Side-chain recognition of ribosomal protein bL21 by a minibinder

The target was the bacterial large ribosomal subunit protein bL21.

Target sequence: MYAIIETGGKQYKVEEGREIVVEKLDAGEGETVTFDKVLLVKGDSLKVGNPYVEGAKVTGKVEKHGRAKKIIVFKYKPKKNYRKKQGHRQPFTRIRIEKIEA

Starting binder sequence: DEMEELLELGRYYGEEEAEKFLTMSSVLREIEREDMRKARRRGGSEAEYERIRREMREAMEINRRNFERALERKKNQ

All structures and effects on binding described here were predicted by computation, and none was measured.

The first candidate, Glu8Arg in the binder's first helix, was predicted to be tolerated, with no gain. Neither side chain made a lasting contact with the target, which probably explains why reversing the charge mattered so little. The starting design remained the current lead.

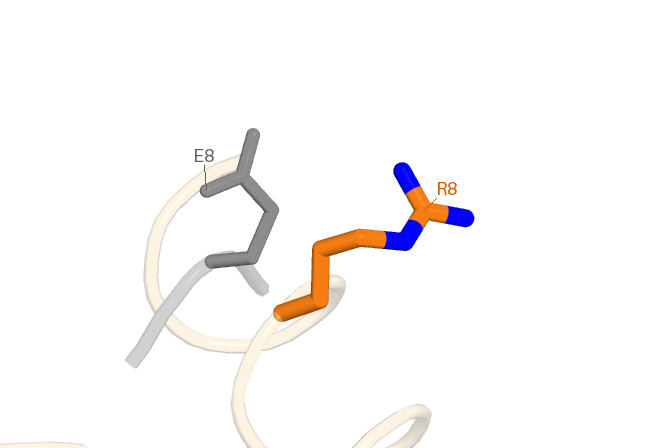
Glu8Arg, with the old side chain in gray and the new in orange; target residues, blue in other close-ups, are too distant to appear. Dashes in these pictures mark polar contacts in a single prediction; only those that persist from model to model count as bonds in the text.

Lys20Trp, in the second helix, was predicted to weaken binding and was not kept. The lysine had formed a salt bridge with target Glu6 while resting against target Leu39. Tryptophan lay against target Gln11 and Leu39, but its neutral ring could not replace the ion pair, and binder Met24 lost its contacts with target Leu39 and Leu40. Both the missing charge and the disturbed neighbor may have contributed.

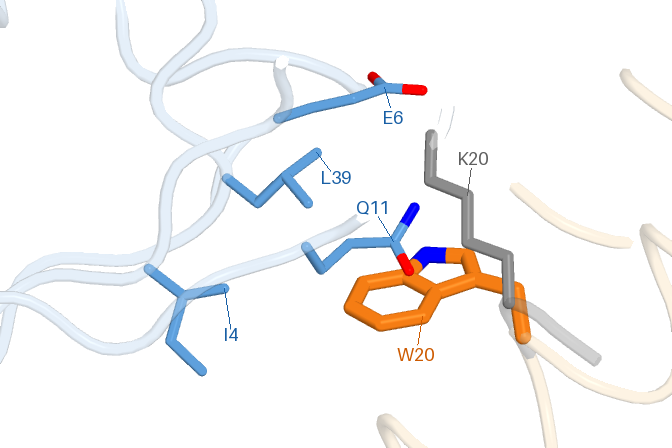
Lys20Trp, with target Ile4, Glu6, Gln11 and Leu39.

Tyr12Lys, in the first helix, left predicted binding about the same. Neither the aromatic ring nor the lysine engaged the target steadily, and the current lead stood.

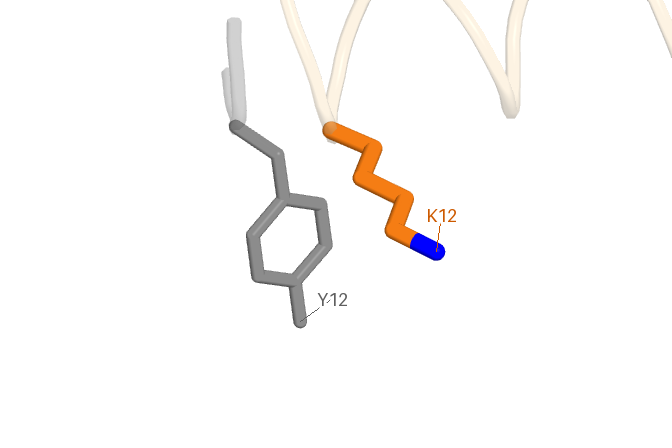
Tyr12Lys, with no target residue near enough to draw.

Lys38Arg, in the second helix, was expected neither to help nor to hurt. It exchanged one positive side chain for another at a position without stable target contacts, and was not adopted.

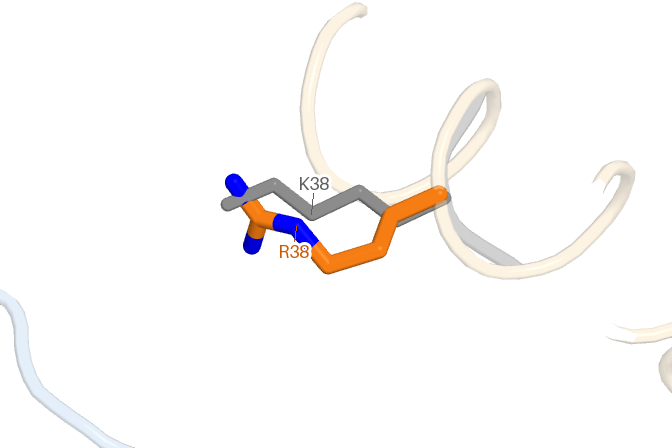
Lys38Arg, with no target residue in range.

Ala59Gly, in the third helix, outperformed the starting design in silico and became the current lead. Alanine had grazed target Leu46 and Val48, whereas glycine grazed only Val48. Elsewhere, binder Lys20 gained a contact with target Gln11. A small shift in how the helices sat is possible, but the contacts did not clearly explain the gain.

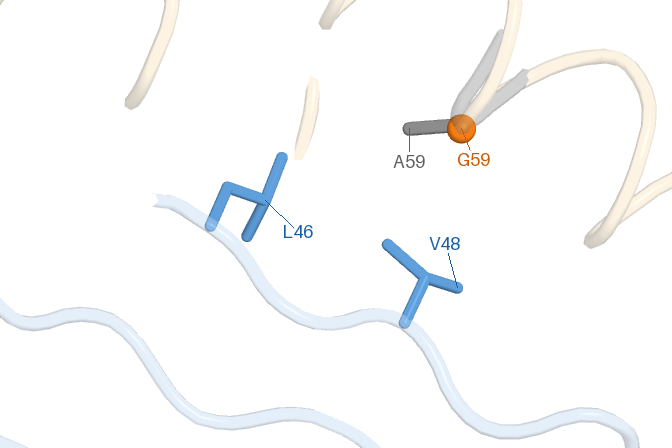
Ala59Gly, with target Leu46 and Val48.

Asp35Glu, in the second helix, was predicted to be tolerated but did not displace the current lead. The longer acid kept the salt bridge to target Lys42 and also lay along that residue, while binder Met56 reached target Leu46. Either carboxylate apparently served, and the added contacts brought no evident benefit.

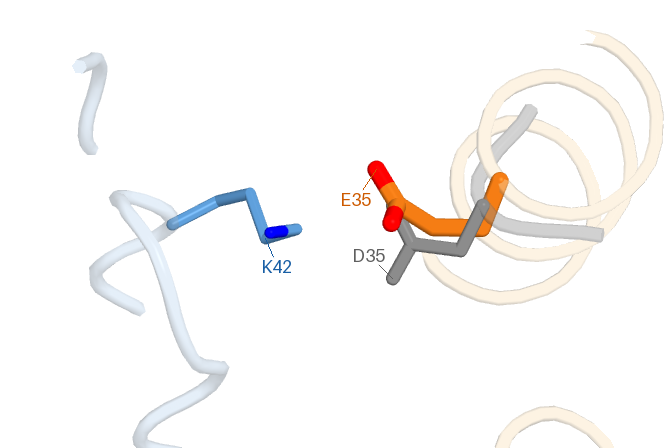
Asp35Glu, with target Lys42.

Thr23Tyr, in the second helix, was expected to enhance affinity, and it joined Gly59 in the current lead. Threonine had only brushed target Gln11, but tyrosine settled against both Gln11 and Ile4 on the target's strands. Its broad ring plausibly covered surface that the short threonine could not reach.

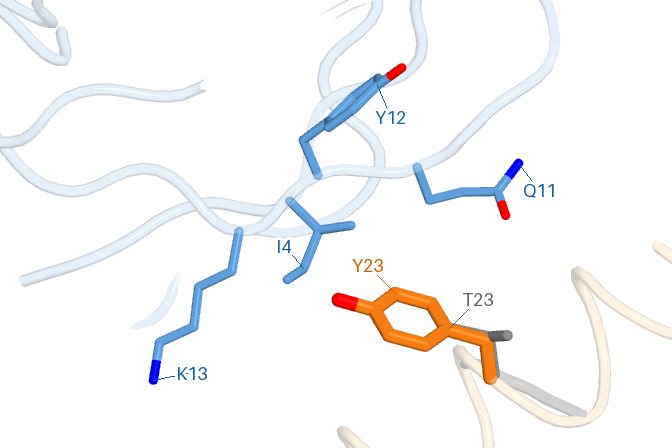
Thr23Tyr, with target Ile4, Gln11, Tyr12 and Lys13.

The next candidate combined Glu19Arg and Leu28Ile in the second helix with Met56Ala in the third. It performed much like the current lead in silico and was set aside. Binder position 28 traded target Leu40 for Val48, one hydrophobic partner for another, and binder Glu55 came to rest on target Ser45. Binder positions 19 and 56 had no persistent target contact before or after.

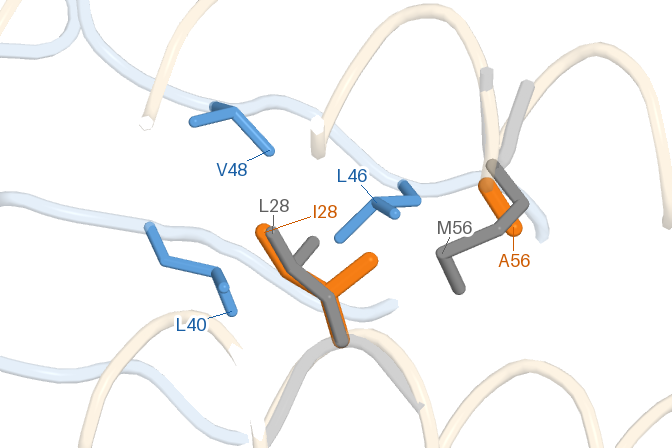
Leu28Ile and Met56Ala, with target Leu40, Leu46 and Val48.

Leu28Ile together with Ile62Leu and Arg69Thr, both in the third helix, was predicted to be neutral, leaving the current lead in place. Binder Ile28 again met target Val48, and binder Glu55 met target Ser45. Leucine at position 62 preserved the contacts with target Val48 and Asn50, while threonine at 69 gave up the arginine's hydrogen bond to Asn50. That bond may have been dispensable, or its loss offset by the other changes.

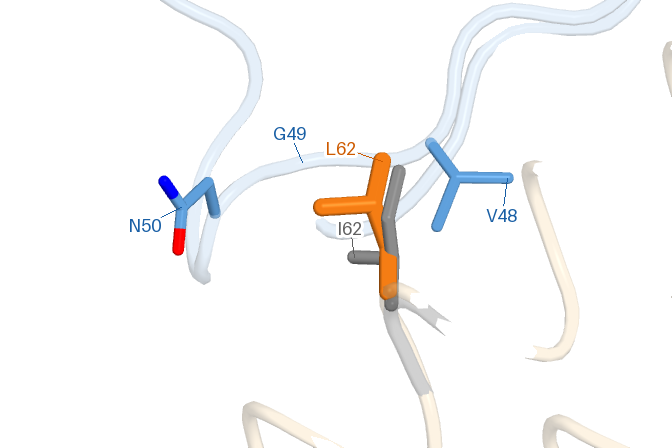
Ile62Leu, with target Val48, Gly49 and Asn50.

Leu28Val made little difference to predicted affinity and was not retained. Leucine had sat against target Leu40, whereas the shorter valine only skimmed target Leu40, Leu46 and Val48. Close packing at this binder position therefore seemed not to be essential.

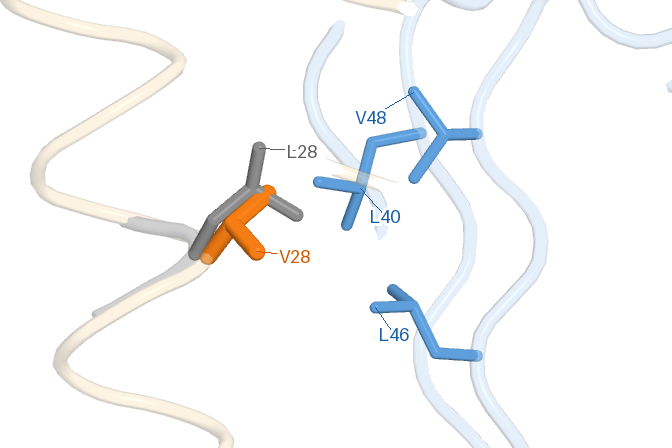
Leu28Val, with target Leu40, Leu46 and Val48.

Lys20Leu, Tyr23Asp and Asn66Ala, spanning the second and third helices, were together predicted to be severely damaging and were discarded. Leu20 still touched target Gln11 but lost the salt bridge to Glu6 and the contact with Leu39. Asp23 kept none of the tyrosine's contacts, and binder Val27 and Leu28 parted from target Ile4 and Leu40, respectively.

In the third helix, Ala66 lost the asparagine's hydrogen bond to the backbone of target Gly49, though it lay against target Asn50 and Pro51 and formed a backbone hydrogen bond with Asn50. Binder Arg69 gained a bond to the Asn50 backbone, and binder Glu55 a contact with target Ser45. The losses along the second helix offered a likely explanation, but no single mutation could be blamed.

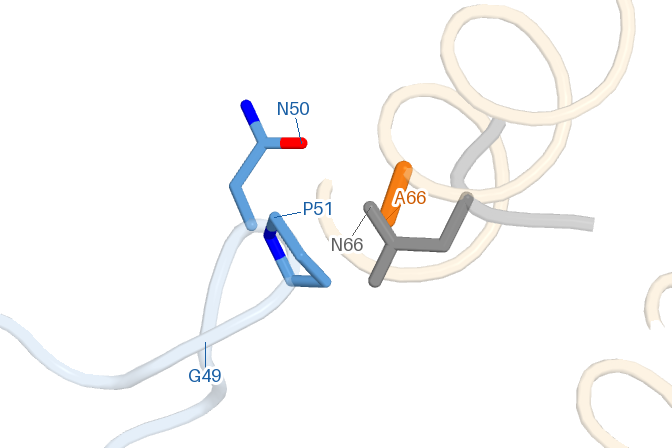
Asn66Ala, with target Gly49, Asn50 and Pro51.

With Glu68Ala, in the third helix, predicted binding was essentially unchanged, and the current lead stayed. Neither residue had a regular partner on the target, so there was presumably little to lose.

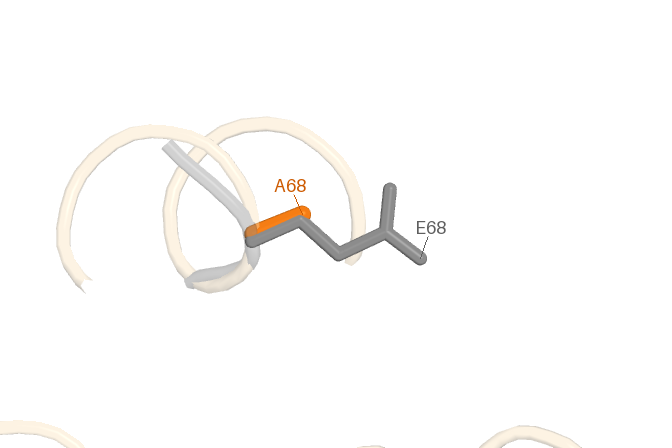
Glu68Ala, with no target residue close enough to show.

A candidate carrying Glu55Leu, Asn66Asp and Arg69Gln, all in the third helix, underperformed in silico and was dropped. Leu55 lost the glutamate's light contacts with target Ser45 and Leu46, and Gln69 lost the hydrogen bond to target Asn50. Asp66 only grazed target Asn50 and Pro51, without the bond to the Gly49 backbone. An aspartate side chain cannot donate a hydrogen bond as asparagine's amide can, which may have mattered, although the mutations were not tested separately.

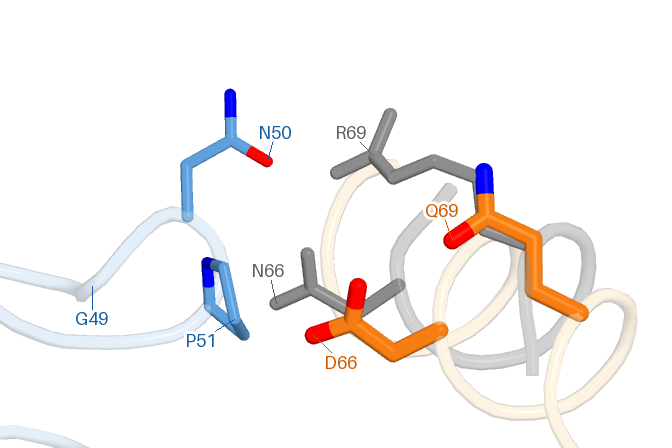
Asn66Asp and Arg69Gln, with target Gly49, Asn50 and Pro51.

Tyr23Arg was expected to reduce affinity, so tyrosine stayed. Arginine made only glancing contact with target Gln11, and both it and binder Val27 failed to keep contact with target Ile4. Length alone was apparently insufficient here, and a flat, largely nonpolar ring seemed to suit the patch better than a flexible, charged chain.

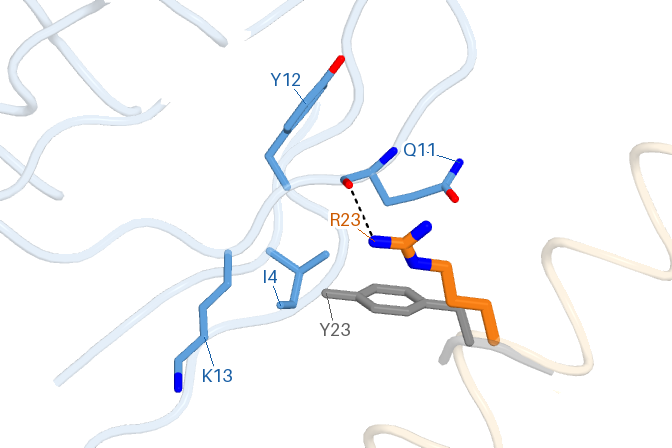
Tyr23Arg, with target Ile4, Gln11, Tyr12 and Lys13.

The reversion Gly59Ala was predicted to be tolerated, and the current lead kept glycine. Alanine restored a faint contact with target Leu46 alongside Val48, while binder Ile62 lost touch with target Asn50. Glycine's earlier advantage was thus not reproduced with Tyr23 present in the binder, for reasons the contacts did not reveal.

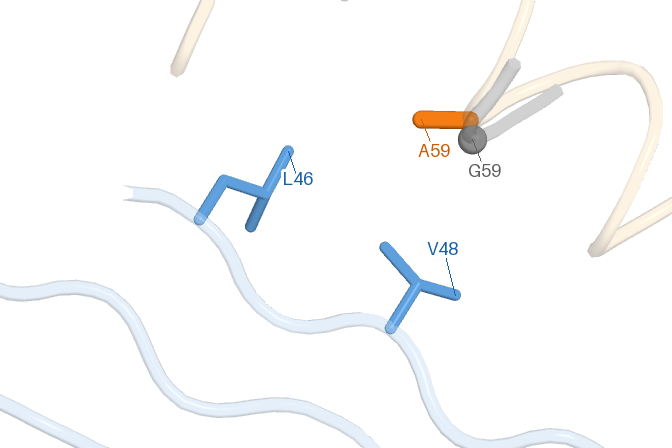
Gly59Ala, with target Leu46 and Val48.

Ala18Leu, Glu19Arg and Leu28Ile, all in the second helix, were jointly predicted to strengthen binding and were carried forward. Arg19 formed a hydrogen bond to target Gln11, where glutamate had found no steady partner. Position 28 switched from target Leu40 to Val48, binder Glu55 gained contact with target Ser45, and binder Ile31 lost contact with target Leu46. Position 18 engaged the target as neither alanine nor leucine. Arg19 and Ile28 had earlier brought no gain alongside Met56Ala, when the Gln11 bond was absent. Leu18 may have helped to position the arginine, or keeping Met56 may have mattered, so the credit belonged to the combination.

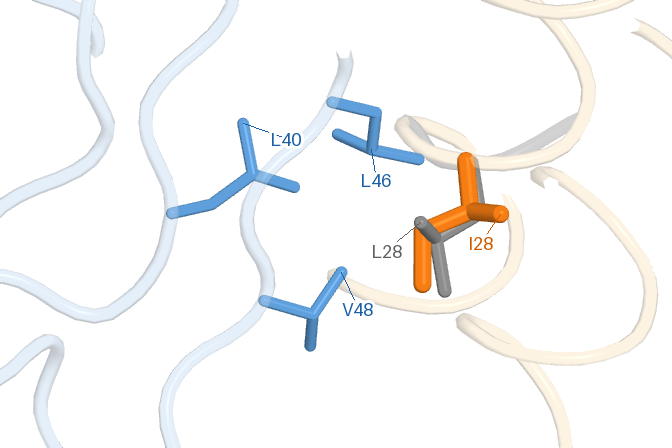
Leu28Ile, with target Leu40, Leu46 and Val48.

This candidate was the best overall. With Ala18Leu, Glu19Arg, Thr23Tyr, Leu28Ile and Ala59Gly, it far outperformed the starting design in silico, and its interface was modelled with confidence.

Final binder sequence: DEMEELLELGRYYGEEELRKFLYMSSVIREIEREDMRKARRRGGSEAEYERIRREMREGMEINRRNFERALERKKNQ

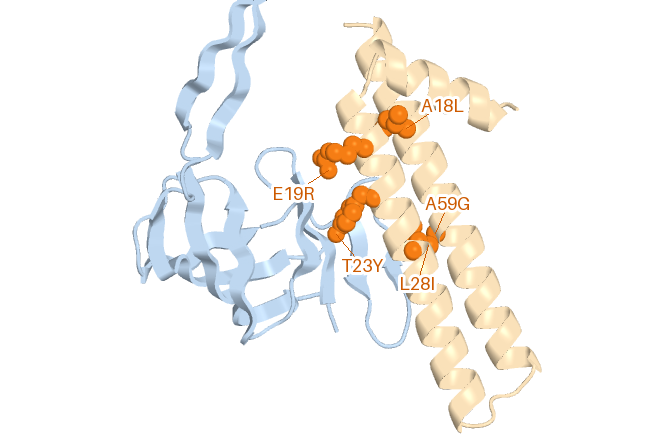
The final complex, with the target in pale blue, the binder in pale orange and side chains that differ from the start as orange spheres.

The predictions favored a binder that laid a hydrophobic face across the target's strands. Binder Met24, Val27, Ile28, Ile31 and Ile62 together covered target Tyr2, Ile4, Leu39, Leu40 and Val48, with some latitude among aliphatic side chains at positions 28 and 62. Around this face, they favored lysine at 20 opposite target Glu6, either acid at 35 opposite target Lys42, and tyrosine at 23, which in the final model rested on target Gln11. Arginine at 19 was favored in company with Leu18 and Ile28, while the benefit of glycine at 59 appeared to depend on context. Along the third helix, binder Glu55 and Asn66 supplied hydrogen bonds to the target backbone at Leu46 and Gly49, and Arg69 one to target Asn50.

The predictions argued against a hydrophobic replacement for binder Lys20, a charged residue at 23, and removing the third helix's polar contacts together. Single mutations away from the interface, at binder positions 8, 12, 38 and 68, offered no predicted gain.